Researcher: The target is a DUF86 domain-containing protein from Gammaproteobacteria: MNYQAYSTALLEQVNLHSRQLDMLGNKSSPLNQVEKTAIERSLQIIVEAAIGCSKQLARKLNLIDRTDAYQNIEQAASECGVDQDWLPQLKGAVGMRNAIVHDYLNLNWQLIEDVLKTHKYRIVARFVRLVCTKLVEPKIETWE

The starting nanobody, numbered sequentially along its chain, is: EVQLVESGGGLVQAGGSLRLSCVASGISISNDVLAWYRQPPGNERDWVATIARSGTNYADSVKGRFTVSRDNAKNTLYLQMNSLEPEDTATYYCWDLEDAIWGQGTLVTVSS

A model of the two together, with the target as the first chain:
């Protein structure tokens, strides 16, 4: 795997969608349906980036690829030294993504609006950057 | 305003050398993970080299010929390119992974 090219492409997507969420969250006018759909898609992409880069870090470090998306994130967070205070928010982000993808009839848009207004997606974007930093670091040589 | 500005590109004969510079303004690049990419004419942008806190890494096509370095006092990333080949002809970009920003690019043309 070329982790350099992977990380750059992933961060470009995360940054693009994070900026879109910043813009749509700062609107003074009500969001229309097209804008709501764009928000849902951007949130999904950012969280899927976190899941994807966590799996790549596990592969790079020869760790077990977990079957659960949050477990892969939790493992990557441990490897990157991420503050334990982030874990509930990352777990909530996976839950939100699952609701967007699988439970559209029961999607509570008030919760998505809260994520947008409080900028909770930004901690997920920060997590992706930390994992990508670890992905591009040269492996530390072991003497034994 | 946050910017990365590349310079040092130009026309050089095969076997020659160039040093590219990428000067950051509006941010500090000290301890950032930084990279050089290049885009050959009509092609996708390809990774060239990365400098991180723990060391450097290079694409196989440039290993041994190119050296990435930084000068934190000048807030500048460098790429020393030796033994240039026509295949090295491209627009060269710097990339700051920590801030997810690109420079504007500098053109390197290597003639045979």
């Amino acid at each position: 795997m070329n982790y350099q090219a992977y990380s750059t492409a992933l961060l470009e997507q995360v940054n693009l969608h994070s900026r879109q969420l910043d813009m749509l969250g700062n609107k003074s006018s009500p969001l229309n349906q097209v804008e709501k759909t764009a928000i849902e898609r951007s949130l999904q992409i950012i969280v899927e980036a976190a899941i994807g880069c966590s799996k790549q870090l596990a592969r790079k470090l020869n760790l077990i690829d977990r079957t659960d998306a949050y477990q892969n994130i939790e493992q990557a967070a441990s490897e990157c030294g991420v503050d334990q205070d982030w874990l509930p928010q990352l777990k909530g982000a996976v839950g939100m993504r699952n609701a967007i993808v699988h439970d559209y009839l029961n999607l509570n848009w008030q919760l998505i609006e809260d994520v947008l207004k409080t900028h909770k997606y930004r901690i997920v974007a920060r997590f992706v950057r930390l994992v990508c930093t670890k992905l591009v670091e040269p492996k530390i040589e072991t003497w034994e | 305003e946050v910017q990365l500005v590349e310079s040092g590109g130009g026309l050089v004969q095969a076997g020659g050398s160039l040093r590219l510079s990428c000067v950051a303004s509006g941010i500090s690049i000290s301890n950032d993970v930084l990279a050089w990419y290049r885009q050959p004419p009509g092609n996708e942008r390809d990774w060239v080299a990365t400098i991180a806190r723990s060391g450097t890494n290079y694409a196989d096509s440039v290993k041994g010929r190119f050296t990435v370095s930084r000068d934190n006092a000048k807030n500048t990333l460098y790429l020393q390119m030796n033994s240039l080949e026509p295949e090295d002809t491209a627009t060269y970009y710097c990339w700051d992974l920590e801030d997810a920003i690109w420079g504007q690019g500098t053109l390197v043309t290597v003639s045979s």

Where does it sit?

Modeller: On the target's helical residues Q4, A5, T8, L11, E12, N15, R129, C132 and T133, and loop residues V136, E137 and P138. Binder framework residues Y37, W47 and W102 join the CDRs at this site. Every structure and binding effect here is computed, not measured. Each variant is compared with the parent, the best design so far.

Researcher: In which direction do V to A at position 33 and G to E at 55 push binding?

Modeller: Sharply downward in the prediction, with no reliable pose. In CDR1, V33 rests against target T133, and alanine may be too short to reach. In CDR2, G55 only grazes target P138.

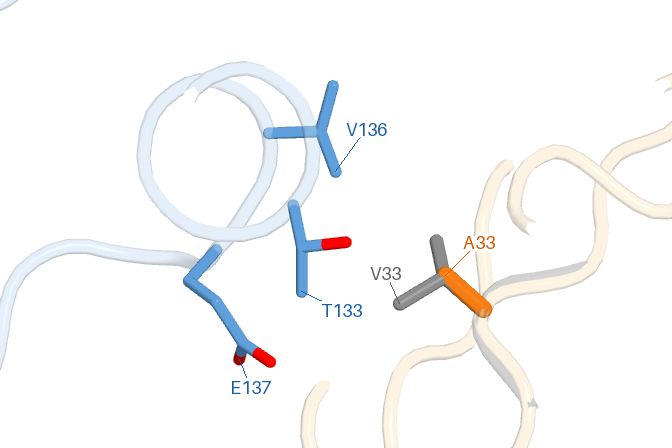
V to A at 33 near target T133, V136 and E137, with old side chains gray, new ones orange and target residues blue. Each close-up shows one of several predicted models, with close polar atoms joined by dashes; the description keeps to bonds found in a majority of the models.

Researcher: Does binding rise after T to Q at 50 and A to Q at 100?

Modeller: No, it is predicted to fall steeply, leaving the pose uncertain. CDR2's T50 hydrogen-bonds to target Q4, and CDR3's A100 lies against target N15. Glutamine may be too long for either spot.

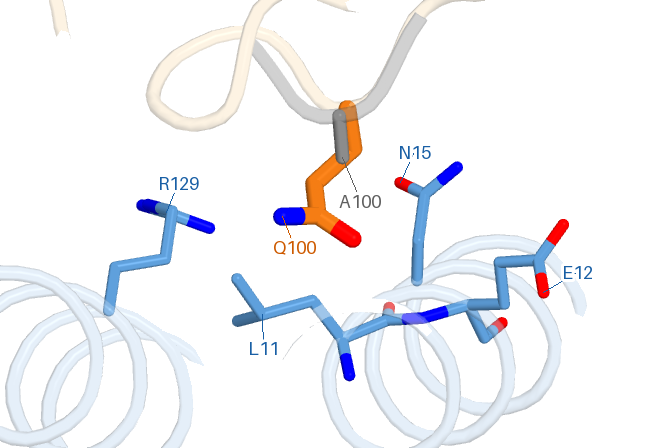
A to Q at 100, with target L11, E12 and N15.

Researcher: Does a variant with T to S at 50, A to S at 52, G to I at 55 and W to E at 95 lose affinity?

Modeller: Yes, the predicted loss is large, with no dependable pose. CDR3's W95 hydrogen-bonds to target T8 and covers T8 and E12. Glutamate would remove that broad ring and put like charges together, though the other swaps may contribute.

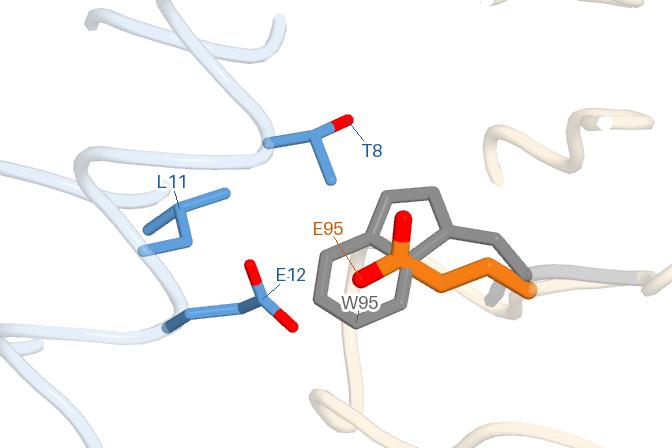
W to E at 95, with target T8, L11 and E12.

Researcher: Could S to R at 54, G to Q at 55, N to L at 57 and E to L at 98 weaken the interaction?

Modeller: Yes, greatly, according to the model, which cannot place it reliably. Binder S54 hydrogen-bonds to target E137, and CDR3's E98 to target T133. Leucine's side chain cannot make the latter bond, and arginine's charge, though suited to E137, brings no rescue.

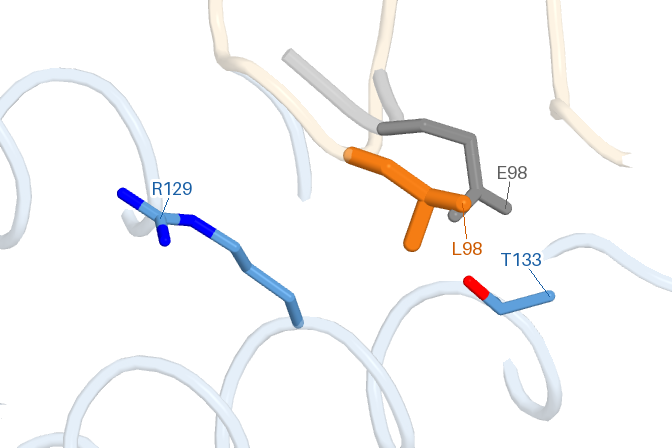
E to L at 98, with target R129 and T133.

Researcher: Classify the effect of A to M at 52, G to I at 55, L to Q at 97 and E to L at 98.

Modeller: Predicted binding is much decreased, and the pose is unresolved. CDR3's L97 sits on target L11 and V136, a greasy patch. These swaps put a polar group there and a nonpolar one beside target T133, plausibly mismatching both.

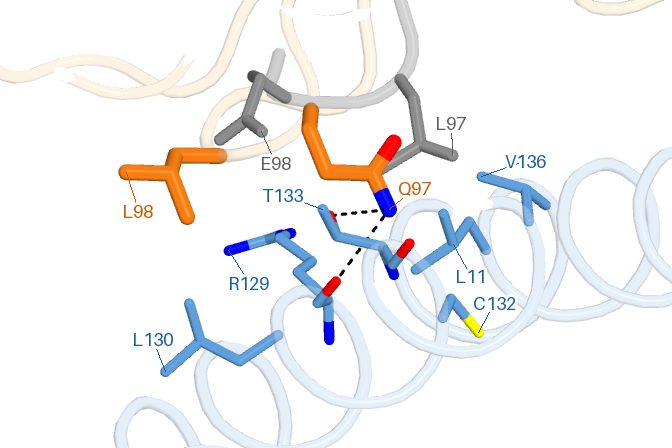
L to Q at 97 and E to L at 98, with target L11, T133 and V136.

Researcher: Which way do V to S at 33 and L to N at 97 move binding?

Modeller: Far downward, as computed, without a trustworthy pose. Both swaps make nonpolar side chains polar, which probably costs packing against target T133, L11 and V136.

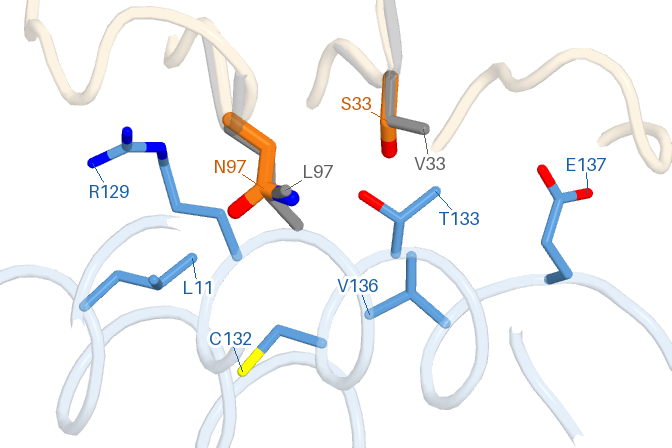
L to N at 97 and V to S at 33, with target L11, T133 and V136.

Researcher: Determine whether binding rises after V to L at 33, T to Q at 50, A to V at 52 and E to L at 98.

Modeller: No, modelled binding falls heavily, and no clear pose emerges. The larger side chains may crowd the interface, while the hydrogen bonds to target Q4 and T133 are both at risk.

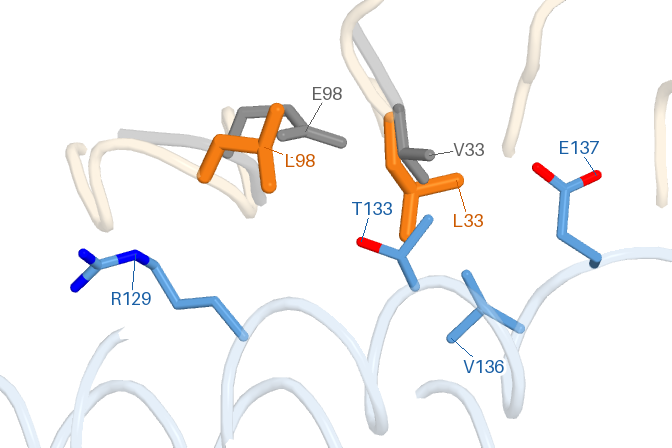
E to L at 98 and V to L at 33, with target R129, T133 and V136.

Researcher: Is affinity lost with T to F at 50, S to D at 54, G to D at 55 and T to L at 56?

Modeller: Yes, a great deal in the prediction, and placement is uncertain. Phenylalanine lacks the hydroxyl that T50 offers target Q4, and the aspartates could repel target E137.

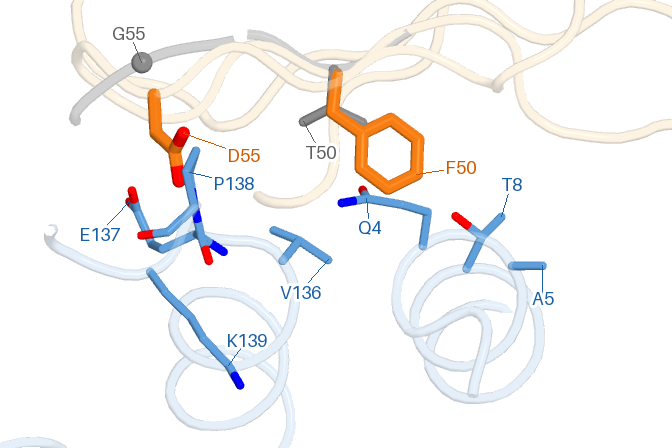
T to F at 50 and G to D at 55, with target Q4, E137 and P138.

Researcher: Could L to Y at 97 and E to Q at 98 weaken the interaction?

Modeller: Unlikely; they are predicted to strengthen it greatly, and this variant becomes the parent. Binder Y97 keeps leucine's contact with target V136, trades L11 for S7, and hydrogen-bonds to Q4 and T8, so it serves both nonpolar and polar neighbours. Binder Q98 now leans on target T133 and bonds through its backbone to R129.

Elsewhere, binder R45 gains a salt bridge to target E12, and binder S54 trades its side-chain bond to target E137 for contacts with P138 and I140. Some packing by binder T50 and W95 is lost. Neither swap can take the credit alone.

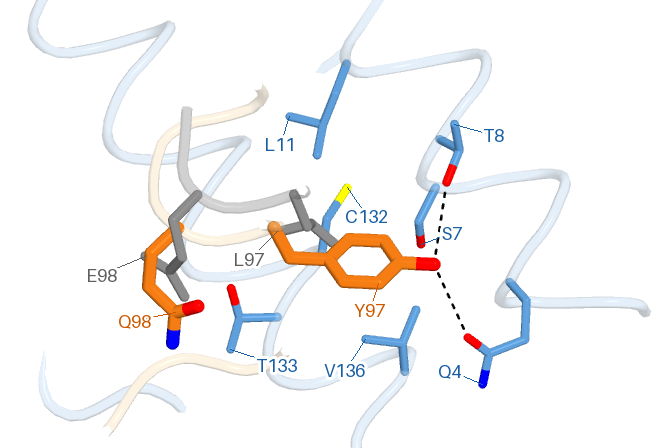
L to Y at 97 and E to Q at 98, with target Q4, T8, T133 and V136.

Researcher: How would you classify V to S at 33, T to A at 50, S to A at 54 and Y to F at 97?

Modeller: As a large predicted decrease, with no settled pose. Three swaps strip hydroxyls from binder residues that hydrogen-bond to target Q4, T8 or P138. Serine at 33 may also cover target T133 and E137 less well.

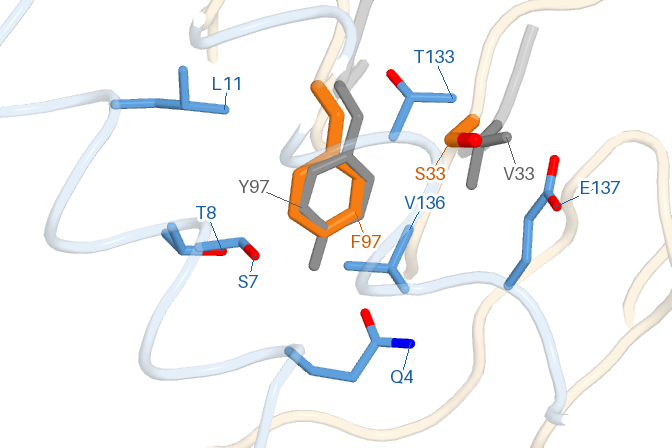
Y to F at 97 and V to S at 33, with target Q4, T8 and T133.

Researcher: Where do V to I at 33, S to R at 54, Y to S at 97 and Q to Y at 98 push binding?

Modeller: Steeply downward in the model, which finds no convincing pose. Serine keeps a hydroxyl at 97 but probably cannot span target Q4, T8 and V136. The other swaps add bulk at existing contacts.

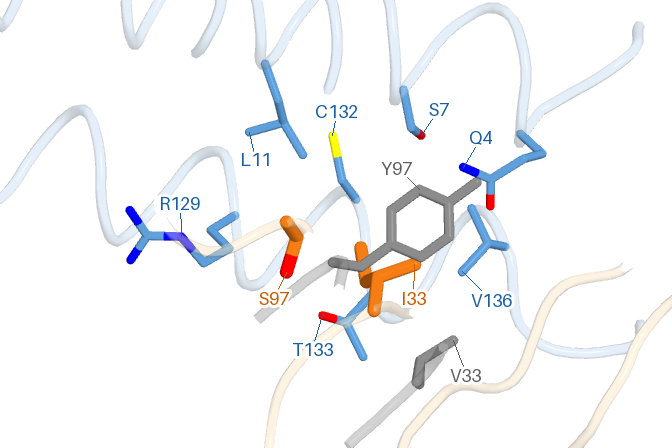
Y to S at 97 and V to I at 33, with target Q4, T133 and V136.

Researcher: Does binding rise after G to T at 55 and Y to R at 97?

Modeller: No, it is expected to drop sharply, and the pose is doubtful. Arginine would bring a charge where tyrosine's ring meets target V136. Threonine may also restrict the CDR2 backbone near target P138.

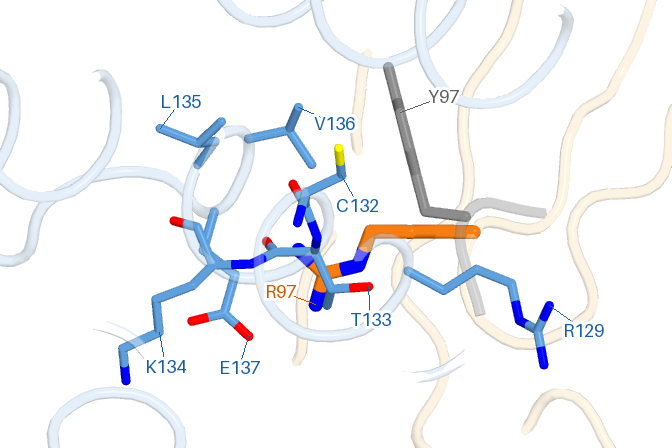
Y to R at 97, with target C132, T133 and V136.

Researcher: Does the variant with N to D at 57, Y to L at 97, Q to K at 98 and A to V at 100 lose affinity?

Modeller: Yes, the computed loss is large. Binder L97 gives up tyrosine's hydrogen bonds but covers target L11, T133 and V136, while V100 meets target L11, E12 and N15, and D57 only brushes Q4. Binder K98 loses glutamine's hold on target T133 and R129, merely skimming the latter, perhaps because both are positive. Binder S54 also lets go of target P138 and I140.

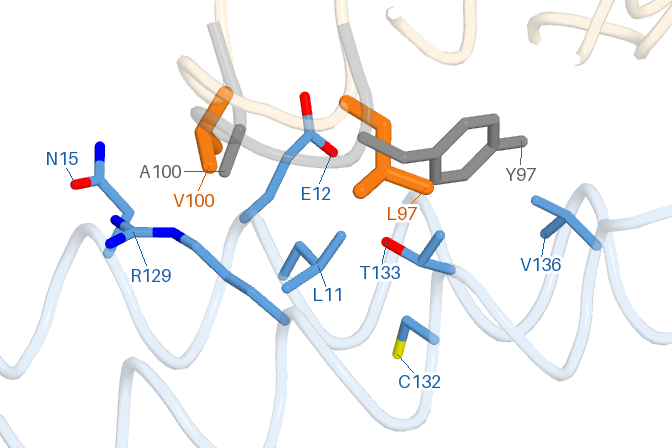
Y to L at 97 and A to V at 100, with target L11, E12, N15 and V136.

Researcher: Could N to D at 57, Y to L at 97, D to E at 99 and A to V at 100 weaken the interaction?

Modeller: Unlikely; predicted binding improves, and this becomes the parent. Binder L97 again covers target L11, T133 and V136. Binder V100 lies against target L11, N15 and R129, without alanine's backbone bond to N15, and D57 settles onto target P138. Binder Q98 trades its bond to target R129 for one to T133, and W95 regains its packing on target E12, although the R45 salt bridge goes.

This differs from the preceding variant only at 98 and 99. Binder D99 scarcely reached target R129 and E99 has no lasting contact, so keeping glutamine rather than lysine at 98 is the likelier explanation for the gap.

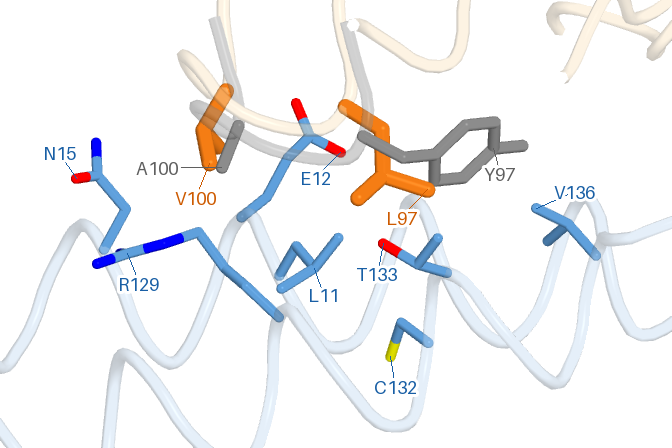
Y to L at 97 and A to V at 100, with target L11, N15, R129 and V136.

Researcher: Classify the effect of S to E at 54 and G to A at 55.

Modeller: Decreased, in the prediction. Binder A55 gains packing on target P138 and I140, but E54 loses serine's light contact with E137 and P138. Repulsion from target E137 is possible; the contacts alone don't explain the drop.

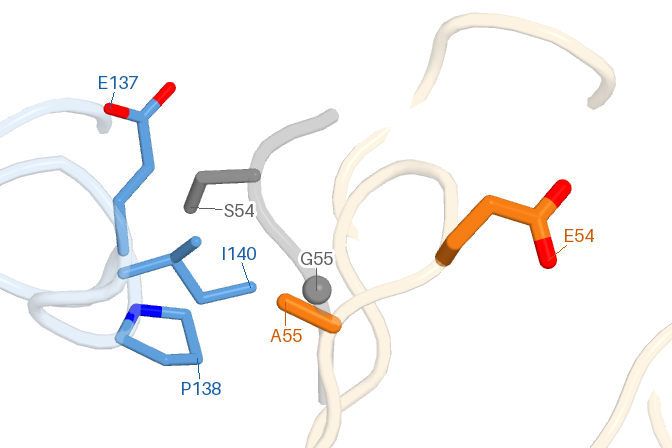
G to A at 55 and S to E at 54, with target E137, P138 and I140.

Researcher: In which direction do T to N at 50, W to T at 95, Q to T at 98 and V to R at 100 push binding?

Modeller: Far downward, as modelled, with no credible pose. Threonine is unlikely to replace tryptophan's coverage of target T8, L11 and E12, and arginine at 100 would crowd a spot beside the positive target R129.

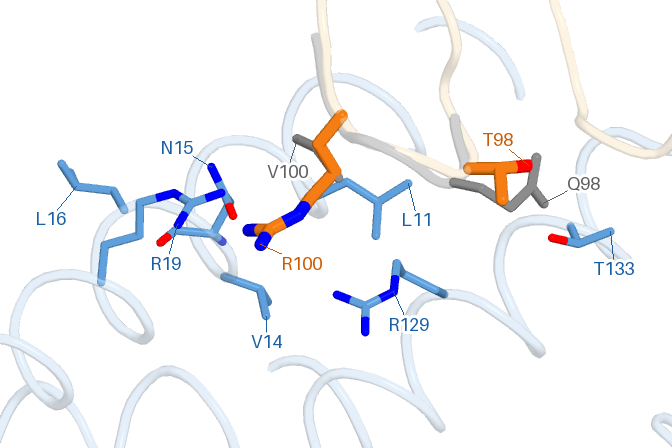
V to R at 100 and Q to T at 98, with target L11, N15, R129 and T133.

Researcher: Does binding rise after R to Y at 53, S to F at 54, G to L at 55 and L to F at 97?

Modeller: No, it is predicted to fall greatly, with the pose undetermined. CDR2 only skirts target E137 and P138 here and may not accommodate the bulk. Tyrosine was accepted at 97, so ring size alone is an unlikely cause.

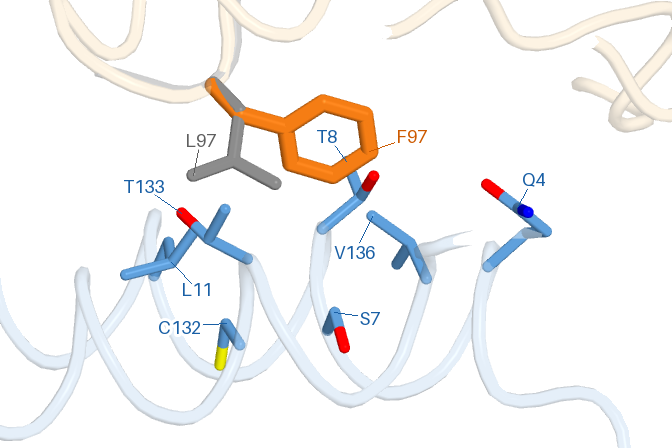
L to F at 97, with target L11, T133 and V136.

Researcher: Is affinity lost with V to T at 33, G to K at 55, W to D at 95 and L to S at 97?

Modeller: Yes, the predicted loss is severe, and no firm pose remains. Small polar residues replace both large side chains covering target L11, probably leaving it exposed, and aspartate could repel target E12.

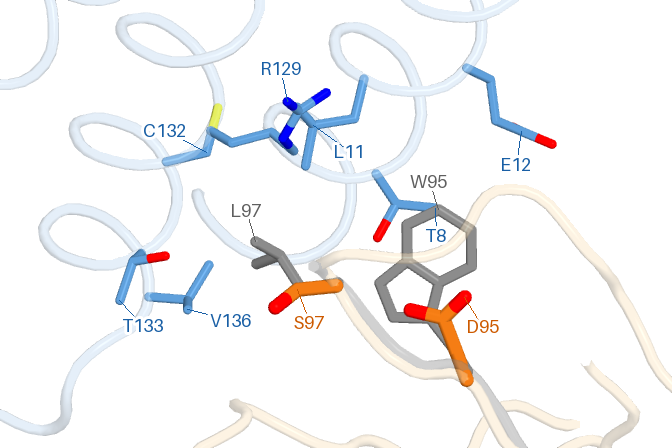
W to D at 95 and L to S at 97, with target T8, L11, E12 and V136.

Researcher: Which design is best overall?

Modeller: The current parent: EVQLVESGGGLVQAGGSLRLSCVASGISISNDVLAWYRQPPGNERDWVATIARSGTDYADSVKGRFTVSRDNAKNTLYLQMNSLEPEDTATYYCWDLQEVIWGQGTLVTVSS

It carries N to D at 57, E to Q at 98, D to E at 99 and A to V at 100, with leucine restored at 97. Its modelled interface is confident, and predicted binding is far better than at the start.

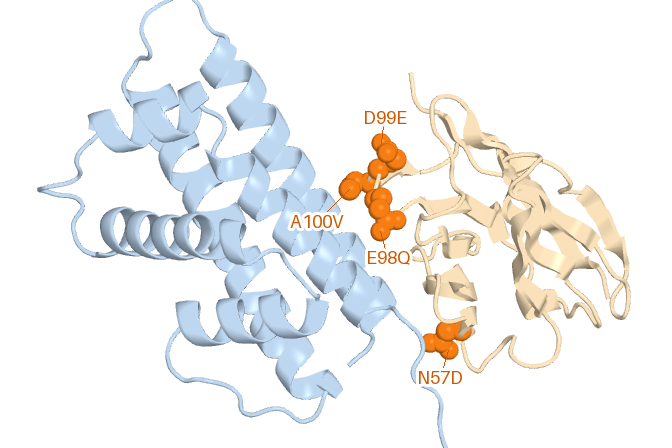
The final complex, target pale blue and binder pale orange, with changed side chains as orange spheres.

Researcher: What does this target want from a binder?

Modeller: The predictions favor aromatic binder residues Y37, W47, W95 and W102 along target Q4, T8 and E12, supplying both packing and hydrogen bonds, with T50 also bonding to Q4. At 97 they favor leucine, or tyrosine in one setting, against target V136. Neutral, polar glutamine suits 98 beside target T133, compact valine suits 100 beside target L11 and N15, and D57 rests on target P138.

They disfavor replacing W95 with smaller polar residues, small polar or charged residues at 97, lysine or leucine at 98, long side chains at 100, and bulk or charge at 54 and 55. Since swaps always came in groups, these preferences are inferences from combinations.